Student: Which surface of the target, the cell division protein ZapA from Pectinatus, does this 70-residue minibinder cover?

Target: MENKLTIDIYGEQYPIKGDVDIEYMKELADVVDTKMRELVKKNQYLPIQRIGVLTALHLADDYFRLKKDYDDLIKLLDK

Starting binder: SNVTIEIDLNEYKGLSLEEAIKKAQEKAEEAEKKAKEEAKDEDEDEIEVVVRMFLFIMLSLIIAFKMKNS

Tutor: Its second helix lies across a largely hydrophobic face of ZapA's helices and strands, while a binder loop pairs backbone to backbone with target P15 and K17. All structures and outcomes here are computed predictions, untested by experiment.

Student: Binder F56, in the second helix, contacts target G52, V53 and A56, while terminal S70 has no steady partner. How does F56L/S70Y compare with the start?

Tutor: It is predicted to bind far more tightly and becomes the baseline. L56 keeps target G52 and V53, and the new tyrosine rests against target Y63, L66, K67 and Y70. Covering that patch may help, but neither substitution is tried alone.

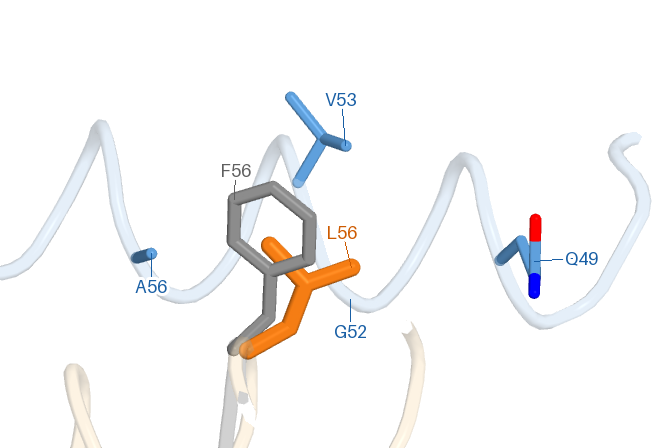
F56L is shown with the old side chain gray, the new one orange, and target Q49, G52, V53 and A56 blue. Each close-up shows one of several predicted models, with close polar atoms joined by dashes; some don't hold up in repeat predictions, and the text doesn't count them.

Student: Binder K66, late in that helix, leans on target Y63. Is K66R an improvement?

Tutor: No, it's a predicted step backward. Arginine keeps the contact and adds a hydrogen bond to target Y63, so the contacts don't explain the loss.

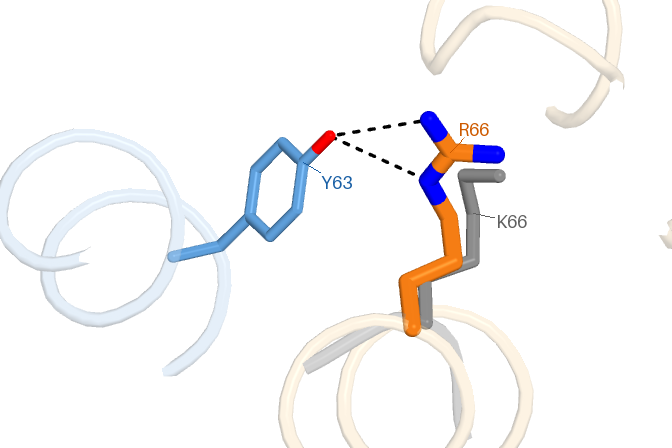
K66R is shown beside target Y63.

Student: Binder L9, in the loop, forms a backbone hydrogen bond with target K17. What's the outcome of L9Y?

Tutor: No meaningful shift is predicted, so leucine stays. Tyrosine keeps that bond and reaches target D19 and V20, but binder N10 loses contacts with D19. Gains and losses may cancel.

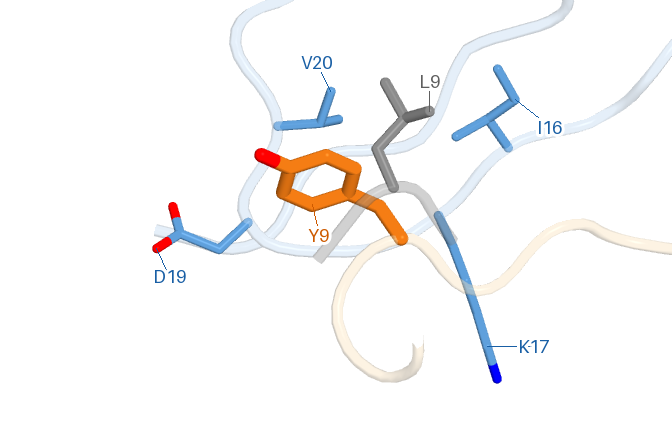
L9Y is shown near target I16, K17, D19 and V20, with the old binder overlaid on the new pose.

Student: Binder L17, in the first helix, touches target Y63 and F64, and binder Y70 covers the adjoining patch. How would L17A/Y70E change the interaction?

Tutor: It would be expected to weaken it greatly, and no reliable bound arrangement emerges. Both substitutions remove hydrophobic surface around target Y63, a plausible cause, though their shares are unknown.

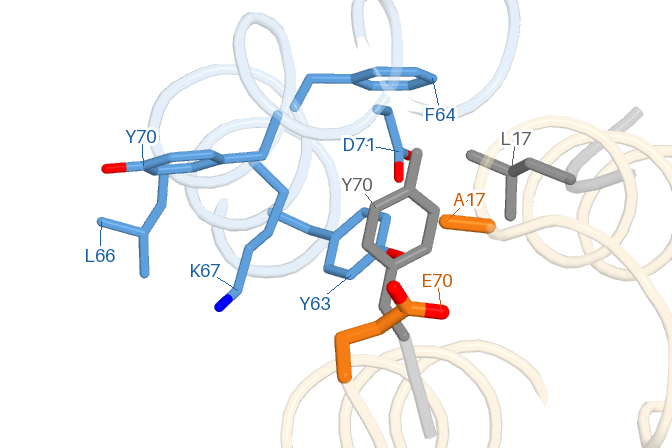
L17A/Y70E is shown with target Y63, F64, L66, K67, Y70 and D71.

Student: Binder loop residue K13 only grazes target D19. What's the verdict on K13Y?

Tutor: Indifferent: no real change is predicted, and lysine stays. Tyrosine finds no lasting partner, suggesting this position contributes little.

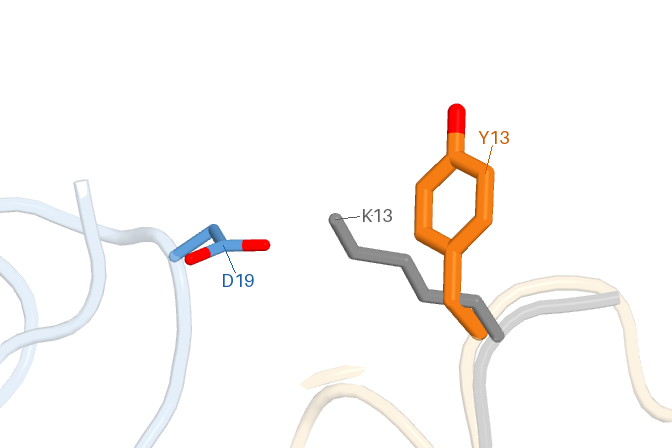
K13Y is shown near target D19.

Student: Binder loop residue E6 touches target P15 and forms a salt bridge with K17, while binder Y70 sits on the patch around target L66. How does E6K/Y70F compare with the baseline?

Tutor: Predicted binding is far weaker, with no dependable placement of the binder. Lysine may repel target K17, and phenylalanine lacks tyrosine's hydroxyl, but the two effects can't be separated.

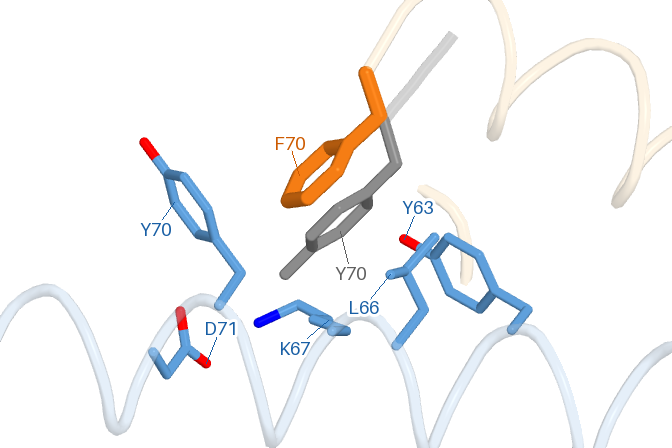
Y70F is shown with target Y63, L66, K67, Y70 and D71.

Student: Is E6G alone, replacing that same partner of target P15 and K17, an improvement?

Tutor: No, it's a step backward in the predictions. Glycine only brushes target P15, and the salt bridge is gone. The charge pair probably matters, though glycine may also loosen the loop.

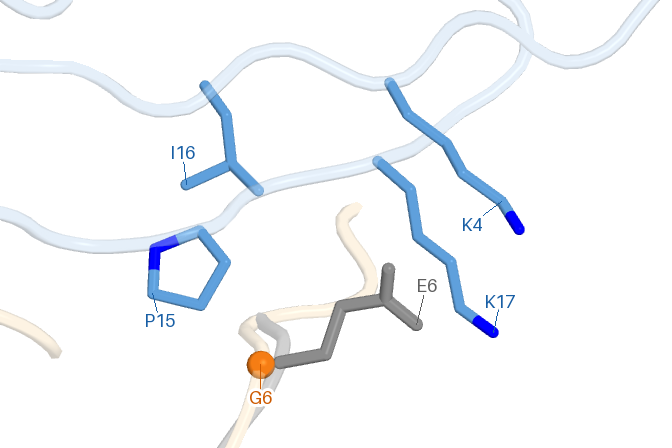
E6G is shown with target K4, P15, I16 and K17.

Student: Binder loop residue N10 contacts target G18 and hydrogen-bonds to D19's backbone and side chain. What's the outcome of N10Q?

Tutor: Computed binding hardly shifts, so asparagine stays. The longer glutamine touches both residues without those hydrogen bonds, which suggests they aren't essential.

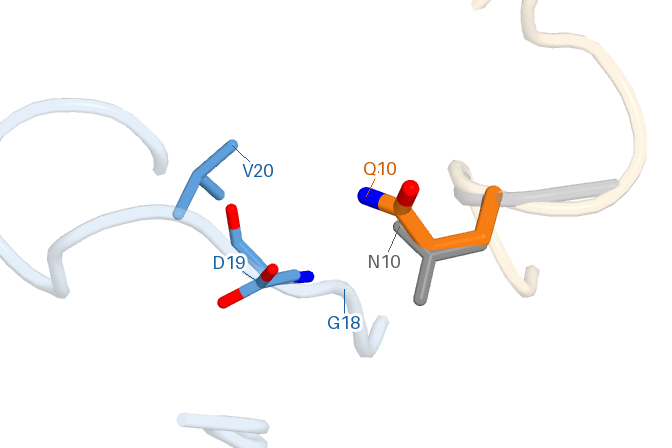
N10Q is shown with target G18, D19 and V20.

Student: Binder L59, in the second helix, has no consistent target contact. How would L59I change the interaction?

Tutor: It is predicted to strengthen it, and L59I joins the baseline. Isoleucine just skims target A56, too little to explain the gain clearly. Its branching might adjust how the helix sits.

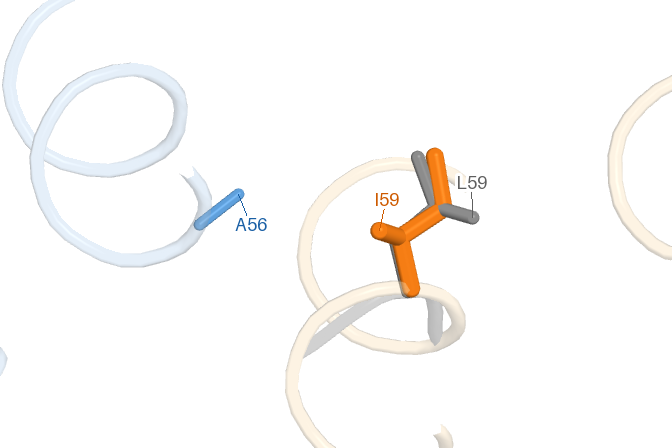
L59I is shown beside target A56.

Student: One turn along, binder I63 rests on target L59 and A60. What's the verdict on I63M?

Tutor: Unfavorable: much weaker predicted binding. Methionine touches the same residues, while binder Y70 loses target Y63. The flexible chain may support nearby packing less well, but the size of the loss isn't evident from the contacts.

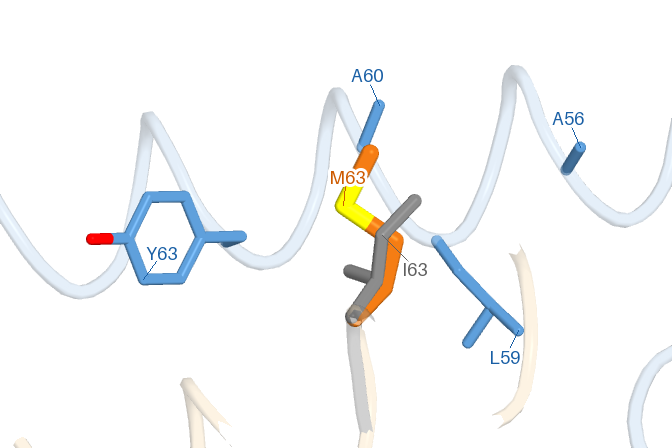
I63M is shown with target A56, L59, A60 and Y63.

Student: Back at binder K66, against target Y63, how does K66F compare with the baseline?

Tutor: Modelled binding is about the same, so lysine remains. Phenylalanine also meets target Y63, where its ring apparently offers no more than lysine's hydrocarbon stem.

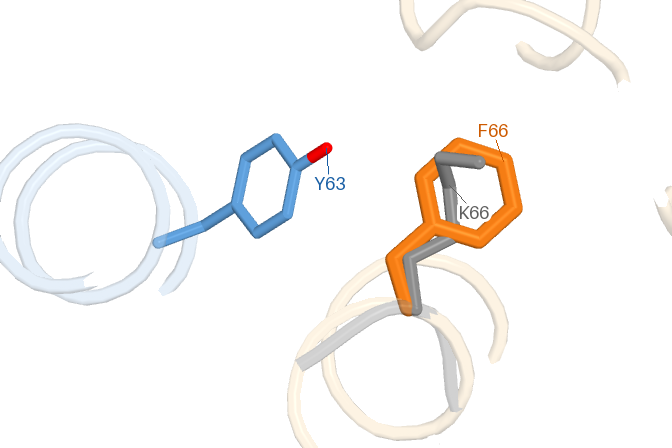
K66F is shown beside target Y63.

Student: Binder F54, in the second helix, lies against Y14 on a target strand. Is F54T an improvement?

Tutor: Yes, a predicted improvement, and it enters the baseline. Threonine still touches target Y14, while binder I57 loses target M36. A smaller residue may fit more easily here, though no new contact accounts for the gain.

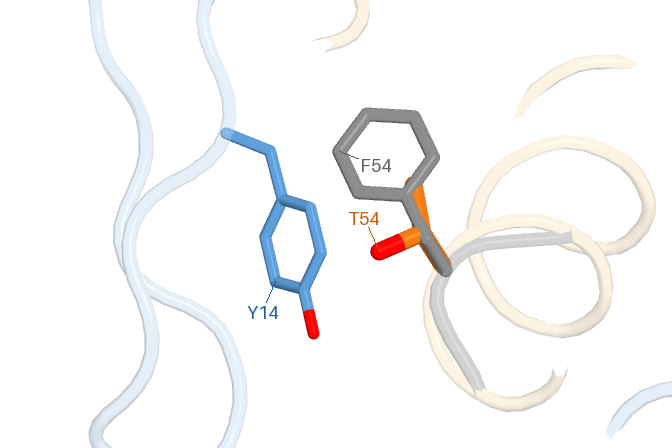
F54T is shown beside target Y14.

Student: Binder loop residue D8 touches target K17 and sits near the like-charged E2. Binder F65, in the second helix, contacts target Y24 and L28. What's the outcome of D8T/F65I?

Tutor: A reduction in predicted binding. T8 keeps target K17, but I65 holds only L28, and binder L9, N10 and L61 each lose contact with part of the target. Lost packing may outweigh any relief of repulsion, though neither substitution is isolated.

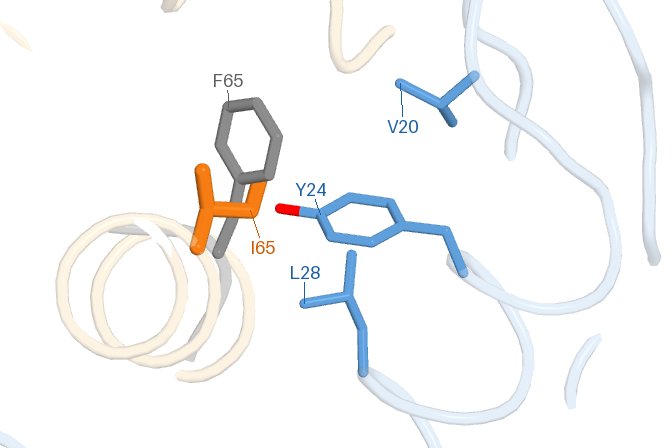
F65I is shown with target V20, Y24 and L28.

Student: Binder I63 now touches target L59, A60 and Y63, and binder F65 still meets target Y24 and L28. How would I63Y/F65L change the interaction?

Tutor: It likely wouldn't, by the predictions, so the baseline stands. Both replacements keep those partners. Each may be tolerated, or one may offset the other.

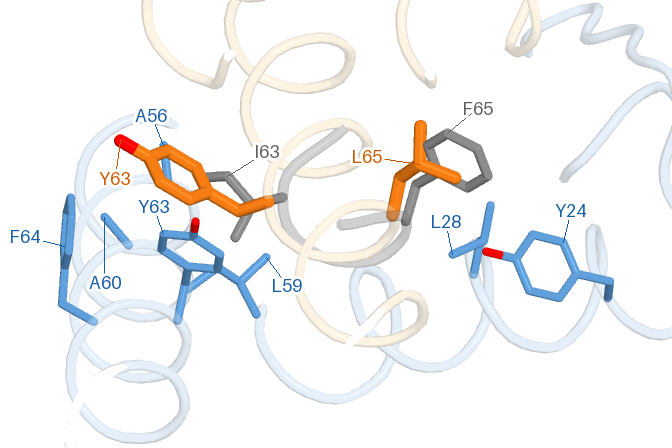
I63Y/F65L is shown with target Y24, L28, A56, L59, A60, Y63 and F64.

Student: Binder S60, midway along the second helix, sits against target V32. What's the verdict on S60W?

Tutor: Strongly unfavorable: predicted binding is far weaker, and the complex has no trustworthy arrangement. Tryptophan is probably too bulky where the helices approach so closely.

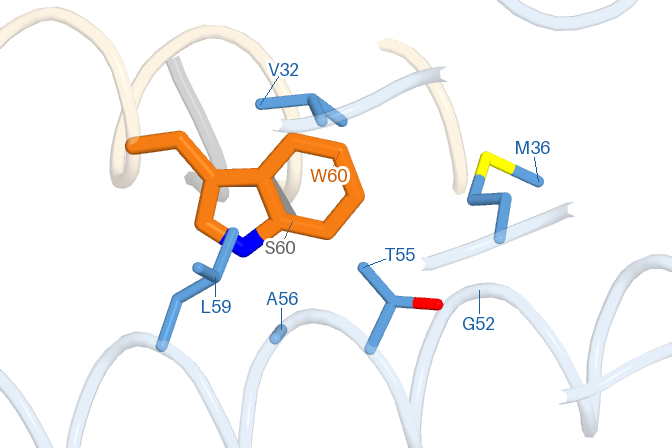
S60W is shown with target V32, M36, G52, T55, A56 and L59.

Student: Binder N10 still contacts target G18 and hydrogen-bonds to D19. How does N10Y compare with the baseline?

Tutor: It is expected to bind more weakly. Tyrosine scarcely reaches target D19, and binder I5 takes over from I7 in pairing with target P15. Since glutamine is tolerated, the ring's bulk may be shifting the loop.

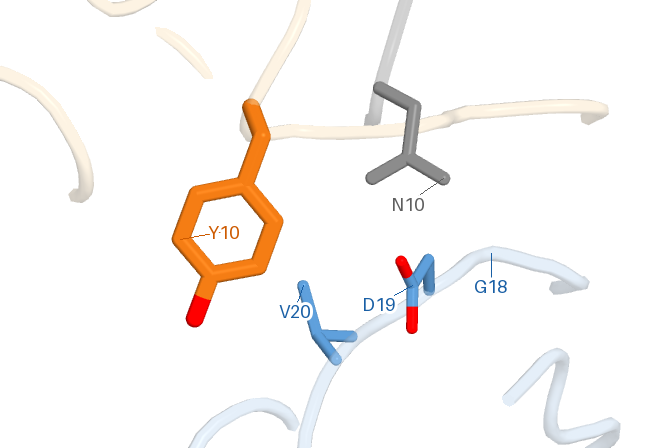
N10Y is shown with target G18, D19 and V20.

Student: Which design is best overall?

Tutor: The one carrying F54T/F56L/L59I/S70Y, predicted to bind far better than the start, with a confidently modelled interface.

Its sequence: SNVTIEIDLNEYKGLSLEEAIKKAQEKAEEAEKKAKEEAKDEDEDEIEVVVRMTLLIMISLIIAFKMKNY

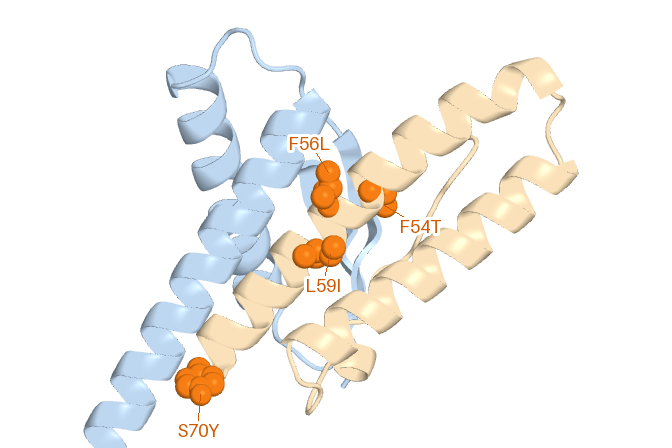
The whole complex is shown with the target pale blue, the binder pale orange, and the F54T/F56L/L59I/S70Y side chains as orange spheres.

Student: So what does this target want from a binder?

Tutor: The predictions favor a loop whose I7 and L9 backbones pair with target P15 and K17, with an acidic residue at binder position 6 and an amide at 10. Along the second helix, binder M53, L56, I57, L61, I63, F65 and M67 supply hydrophobic contact, with threonine preferred to phenylalanine at 54, isoleucine to leucine at 59, and a small residue at 60. Binder K68 pairs with target E27, while binder L17 and Y70 cover the patch around target Y63.

On the binder, the predictions argue against glycine at 6, large rings at 10 or 60, methionine at 63 and arginine at 66. They also disfavor L17A/Y70E, E6K/Y70F and D8T/F65I, each judged only as a pair.